A phenylalanine, the only aromatic side chain at the site, sat among the charged residues of one helix of ribosome-binding factor A from the Patescibacteria group. The site also took in hydrophobic strands, a loop and a leucine-rich helix near the C-terminus.

Target: MPYRLAKTNELIKQELGKIIFREEEFGQGILLTILDVKSSVNLRDAAITISVLPSLKGEEVLKQLTARIGFLQHQLNKTLNMHPVPRIRFVLNNTKETSQNLDILLNKLKSEDVHD

Starting binder: SGDEAAALKALLARLEAKFRRVARELKEQVMKIIEEHEKRHGHKNKKLVEEVLEELERTLNFHEKHFQEFLRKNQ

Structure prediction before any mutation:
């Protein structure tokens, strides 16, 4: 099963990435990157881990993707040659590697709370 | 087909241009925040400014790495 699951995850990542870049706008200076796709073993569901640049816009982007998830699912279904296509859901990646530290540091610059 | 390959190449070029524009816009936003800080506080907090610039570079490099992998896998 690992081969079929890994191939499905990679295919979803590639095709969904193209769909989102083509069909969605998040505003100036906002970019989404798909970091990982994890499908369930039975291929009914797929969790799509995203990173948003800048990270302070992450919840806004997540809200938009979730509100449009039916449209995005339909586009994915049209592109993939498989049955069934996993039902997608989006999850924000909140690790420090995704610029969350940058937001903390920028807030320090904006406040009067400075280092000694 | 040749037409499909050309369309994919054009799409990936547009995505790369968008990535470069977003990265530039983020750098500009961070520099404006630094400028506003220095107008209020002078250059008293050089270490904090250095930390911001280092973290900006790490953030951009992280996203650049994933974006280049995406481009490579779609060729």
């Amino acid at each position: 099963m690992p081969y079929r699951l890994a191939k499905t995850n990679e295919l979803i990542k590639q095709e969904l990435g193209k769909i989102i870049f083509r069909e969605e706008e998040f505003g100036q200076g906002i970019l989404l990157t798909i970091l990982d796709v994890k499908s369930s073993v039975n291929l009914r569901d797929a969790a799509i881990t995203i990173s948003v640049l800048p990270s302070l816009k992450g919840e806004e982007v997540l809200k938009q993707l979730t509100a449009r998830i039916g449209f995005l699912q339909h586009q994915l279904n049209k592109t993939l040659n498989m049955h069934p296509v996993p039902r997608i859901r989006f999850v924000l990646n909140n690790t420090k590697e995704t610029s969350q530290n940058l937001d903390i540091l920028l807030n320090k610059l904006k406040s009067e709370d400075v280092h000694d | 087909s040749g037409d499909e390959a050309a369309a994919l190449k054009a799409l990936l070029a547009r995505l790369e241009a968008k990535f470069r524009r977003v990265a530039r816009e983020l750098k500009e936003q961070v520099m404006k925040i630094i400028e506003e800080h220095e107008k209020r506080h002078g250059h008293k907090n050089k270490k904090l400014v250095e930390e911001v610039l280092e973290e900006l570079e790490r953030t951009l490099n992280f996203h650049e790495k994933h974006f280049q992998e995406f481009l490579r896998k779609n060729q």

The binder was a 75-residue, two-helix miniprotein. Its structures, and every verdict on whether binding rose, fell or held, came from computation rather than measurement. Each mutant was built on the running best and compared with it, and its changes were kept only if it came out ahead.

## Mutant 1

Changing L to F at position 15, I to L at 33 and K to P at 44 was predicted to improve binding, and all three were kept. Binder L15 had touched target F21; the larger ring also reached target K18 and R22, plausibly covering their aliphatic stems. Binder L33 held target L109 and K110 but lost L106, while loop position 44 had no lasting contact either way.

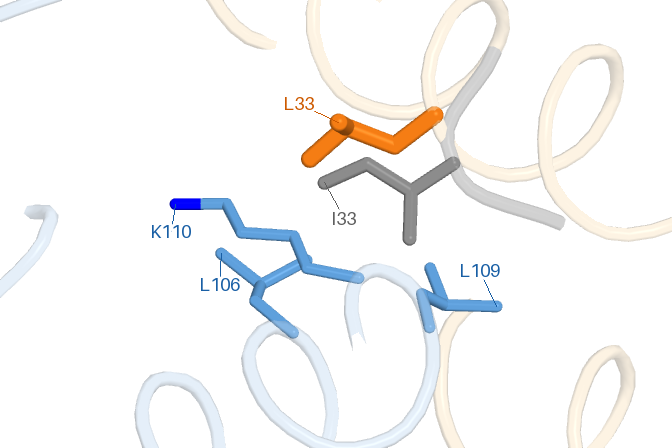
I to L at binder position 33 near target L106, L109 and K110, with the old side chain gray, the new one orange and target residues blue. Dashes in these pictures mark polar contacts in a single prediction; the text follows the consensus of the predictions, so the two can differ.

## Mutant 2

With F to H at position 19, L to F at 48 and N to Y at 74, the mutant came out far behind in the prediction. Binder H19 still met target L31, and F48 added target L105 to K108 and L109. Binder Y74 traded a hydrogen bond to target K18 for one to the Q14 backbone. These contacts did not explain so large a drop.

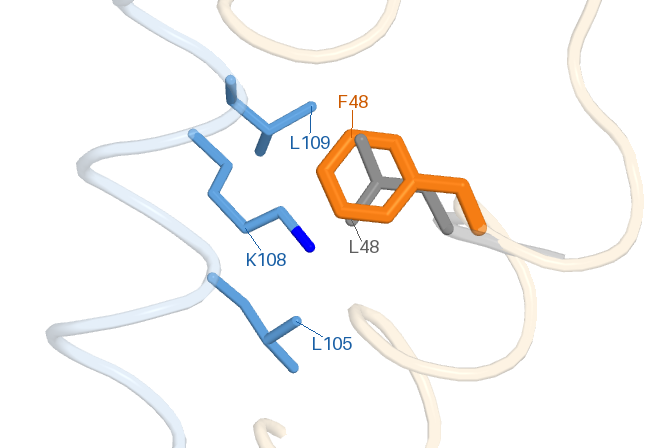
L to F at binder position 48, with target L105, K108 and L109.

## Mutant 3

F to V at position 15, L to F at 48 and E to N at 51 were together predicted to impair binding. Binder F48 again reached target L105, which position 51 also continued to touch. The short V15 kept only target F21, and binder K18 lost its hydrogen bonds to the target backbone, so thinner coverage here may have contributed.

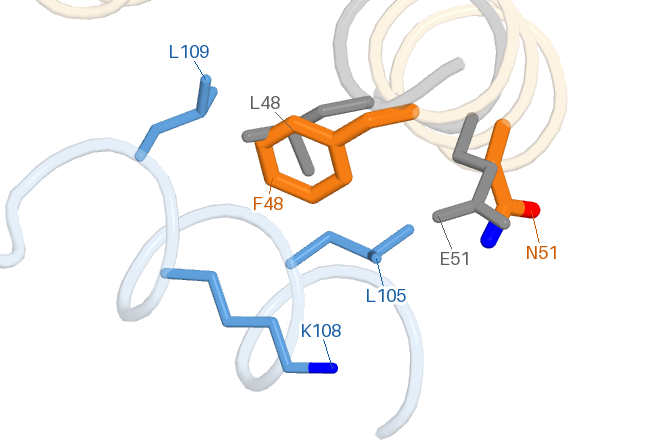
L to F at binder position 48 and E to N at 51, with target L105, K108 and L109.

## Mutant 4

The pairing of K to R at position 73 and N to F at 74 was predicted to destabilize the complex. Binder R73 preserved the salt bridge to target E10. Binder F74 lay against target Q14 and K18 but could not hydrogen-bond as asparagine had. A bulky ring may have suited this polar patch poorly.

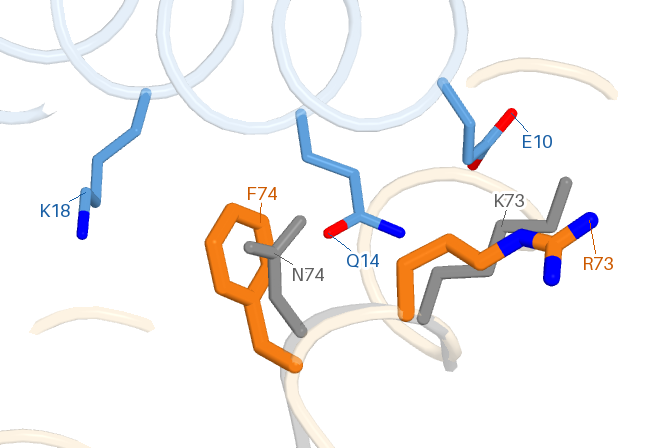
K to R at binder position 73 and N to F at 74, with target E10, Q14 and K18.

## Mutant 5

F to L at position 15, V to E at 22 and L to T at 33 left predicted binding about level. Binder L15 gave up target R22, and T33 exchanged target L109 for L106. Binder E22 gained a hydrogen bond to the target G29 backbone but brought a like charge near target E25, effects that may have offset each other.

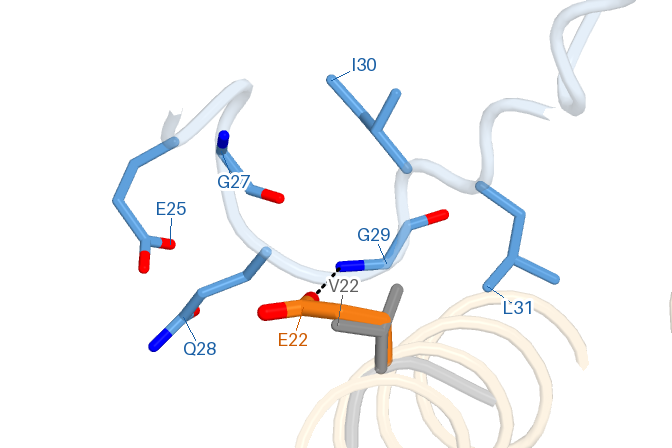
V to E at binder position 22, with target E25, G29 and L31.

## Mutant 6

The prediction put L to A at position 48, E to M at 55 and L to I at 56 far behind the running best. Binder M55 still touched target N101, L102 and L105, and I56 still touched L102. Alanine, however, only grazed target L109, where L48 had covered both K108 and L109. Lost hydrophobic packing was a plausible cause, though it was not isolated.

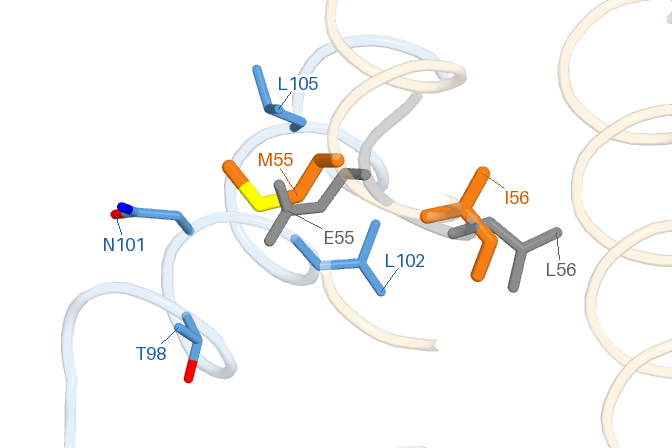
E to M at binder position 55 and L to I at 56, with target N101, L102 and L105.

## Mutant 7

E to L at position 25, Q to E at 29 and V to S at 52 made little difference to predicted binding. Binder positions 25 and 29 lost their hydrogen bonds to the backbone of target G29 and Q28, respectively. Binder S52 merely brushed target L105 and L109, against which valine had packed. Why these losses cost so little was unclear.

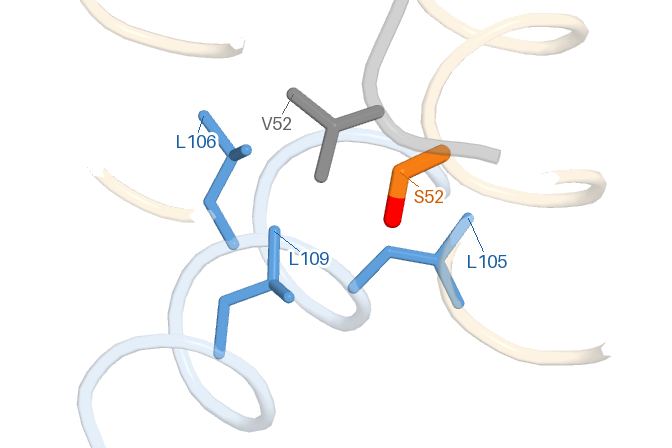
V to S at binder position 52, with target L105, L106 and L109.

## Mutant 8

A mutant with R to G at position 21, L to Y at 33 and F to H at 62 came out behind in the prediction. Glycine removed a salt bridge to target E25 and generally makes helices less stable. Binder Y33 shifted from target L109 to L106. The more polar H62 scarcely reached target L35, whereas phenylalanine had rested on L35 and T98. Any of these could have contributed.

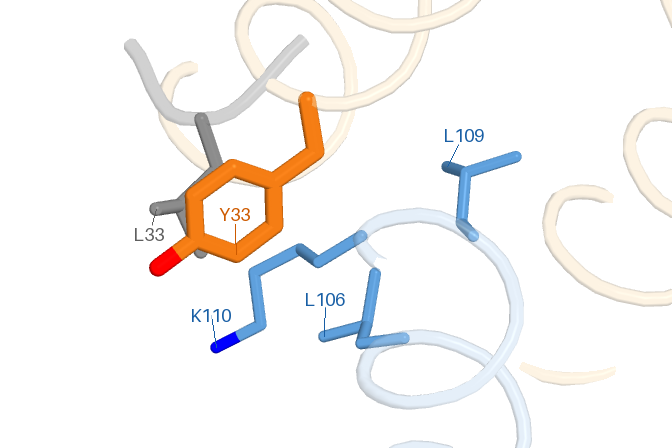
L to Y at binder position 33, with target L106, L109 and K110.

## Mutant 9

F to N at position 70, with K to L at 73, was predicted to impair binding severely. Binder F70 had lain over target G17 and K18, where glycine leaves room for a ring. N70 instead touched target K13 and hydrogen-bonded to the I34 backbone. Binder L73 met target Q14 but could not pair with E10. Losing both the ring and the salt bridge probably loosened this end.

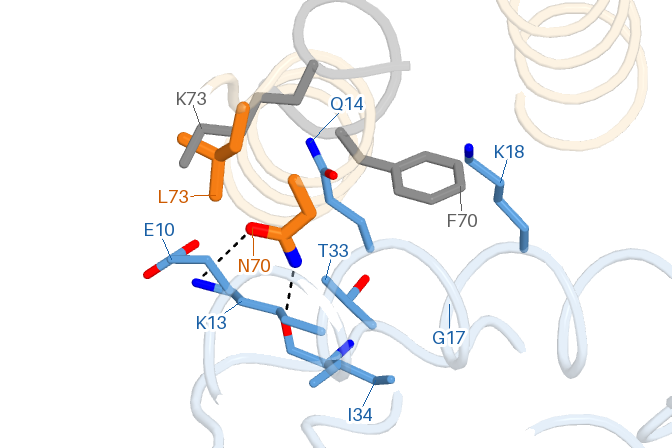
F to N at binder position 70 and K to L at 73, with target E10, K13, Q14, G17, K18 and I34.

## Mutant 10

Changing E to N at position 51 and N to D at 74 was predicted to destabilize the complex greatly. Binder N51 stayed on target L105. Binder D74 formed a salt bridge with target K18 but also sat near target E15, and binder K73 packed less against target E10. Repulsion may have outweighed the new ion pair.

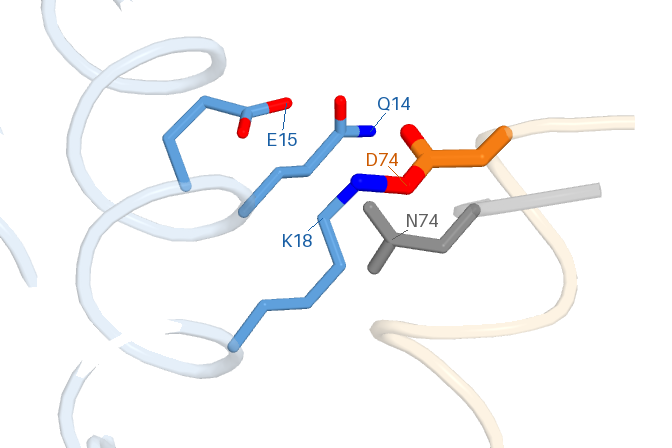
N to D at binder position 74, with target Q14, E15 and K18.

## Mutant 11

F to H at position 19 and T to L at 59 came out ahead in the prediction, and both entered the running best. Binder H19 touched target L31 as phenylalanine had. Binder T59 had reached only target L53, whereas leucine spanned L53, T98 and L102. Filling this largely nonpolar space between strand and helix seemed the likelier source of the gain.

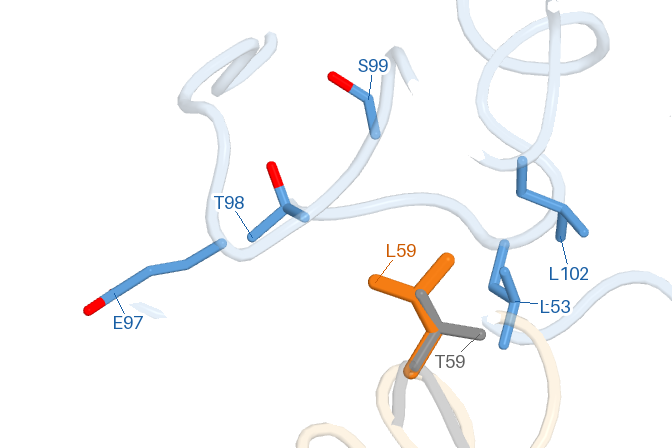
T to L at binder position 59, with target L53, T98 and L102.

## Mutant 12

Predicted binding was essentially preserved after R to T at position 14 and F to W at 15. Binder position 14 had no persistent contact in either form. Binder W15 covered target K18 and F21 but not R22, suggesting that a larger ring fitted without adding anything.

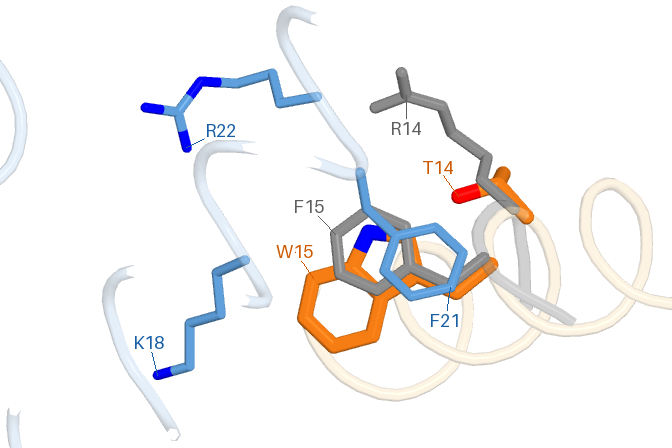
F to W at binder position 15 and R to T at 14, with target K18, F21 and R22.

## Mutant 13

L to N at position 8, V to K at 22 and E to D at 64 were predicted to stabilize the complex, and all were carried forward. Binder positions 8 and 64 made no regular target contact. Binder V22 had packed against target G29, I30 and L31; lysine kept L31 while forming a salt bridge to target E25 and a hydrogen bond to the G27 backbone. Its long stem and charged tip appeared to suit this partly acidic, partly hydrophobic spot.

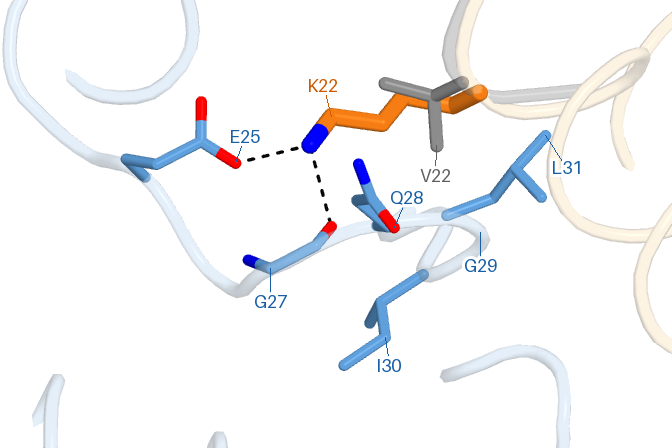
V to K at binder position 22, with target E25, G27 and L31.

## Mutant 14

Together, F to E at position 15, L to K at 59 and F to L at 62 were predicted to impair binding. Binder E15 retained only target F21, and L62 lost hold of target L35 and T98. Binder K59 still met target L53 and L102, but placed a charge between leucines. Each change plausibly weakened the hydrophobic fit.

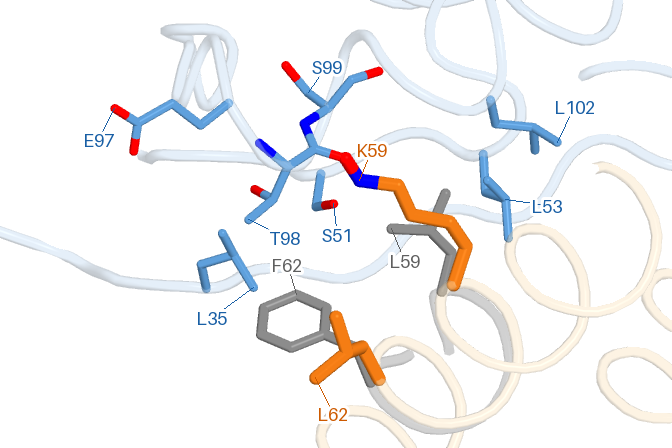
L to K at binder position 59 and F to L at 62, with target L35, L53, T98 and L102.

## Mutant 15

With E to K at position 51 and N to L at 74, the prediction was close to a tie. Binder position 51 touched target L105 with either charge. Binder L74 packed against target Q14 and K18 without asparagine's hydrogen bond to Q14, suggesting that a hydrogen bond here was dispensable.

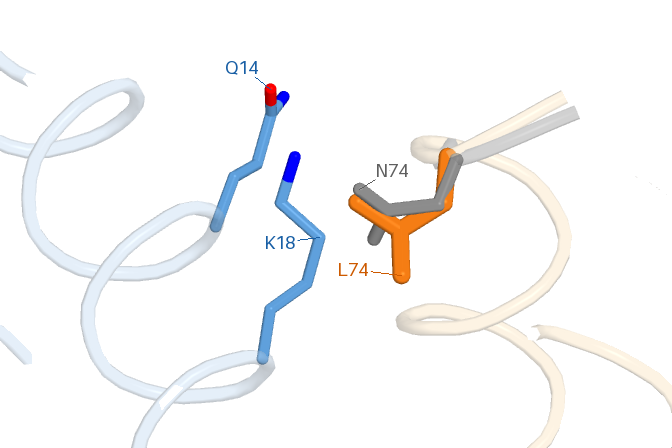
N to L at binder position 74, with target Q14 and K18.

## Mutant 16

K to E at position 18, K to I at 22 and F to Y at 62 fell behind in the prediction. Binder E18 lost lysine's hydrogen bonds to the backbone of target F21 and E24. Binder I22 packed against target G29, I30 and L31 but gave up the salt bridge to target E25. Binder Y62 kept its partners and added target E97. Removing positive charge beside the acidic loop was the likeliest explanation.

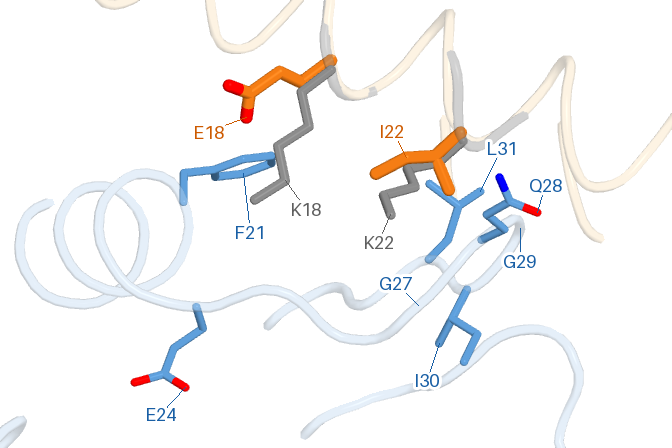
K to I at binder position 22 and K to E at 18, with target F21, E24, G29, I30 and L31.

## The final design

Mutant 13, which also carried the changes of mutants 1 and 11, was the overall best. It came out far ahead of the start in the prediction, with a confidently modelled interface.

Final binder: SGDEAAANKALLARFEAKHRRKARELKEQVMKLIEEHEKRHGHPNKKLVEEVLEELERLLNFHDKHFQEFLRKNQ

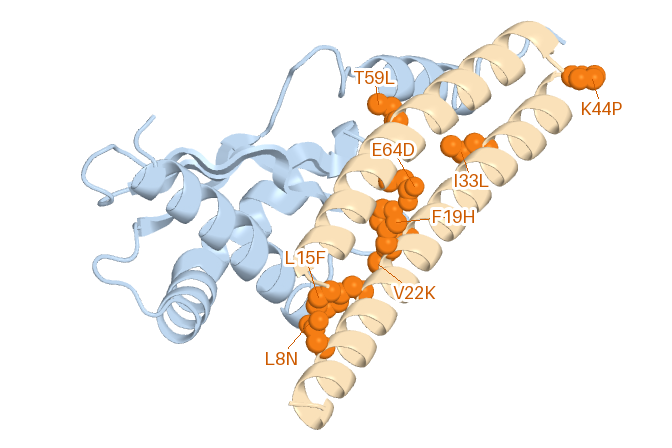
The final complex, with the target pale blue, the binder pale orange and side chains differing from the start as orange spheres.

## What the target wanted

Because changes came in groups, preferences at single positions remained inferences. The predictions favored a large hydrophobic residue at binder position 15 over target F21, and lysines at 18 and 22 beside the target's acidic loop. They favored leucine at 59 between target L53 and L102, and leucine at 48 against target K108 and L109. Phenylalanines at 62 and 70 covered target L35 and G17, respectively, while binder K73 paired with target E10. Binder H63 hydrogen-bonded to target T33 and S51 but was never varied.

The predictions disfavored mutants carrying valine or glutamate at binder position 15, alanine or phenylalanine at 48, a charge at 59, or a replacement for either phenylalanine at 62 or 70. At binder position 74 they accepted asparagine or leucine, but argued against aromatic rings and against an acid near target E15.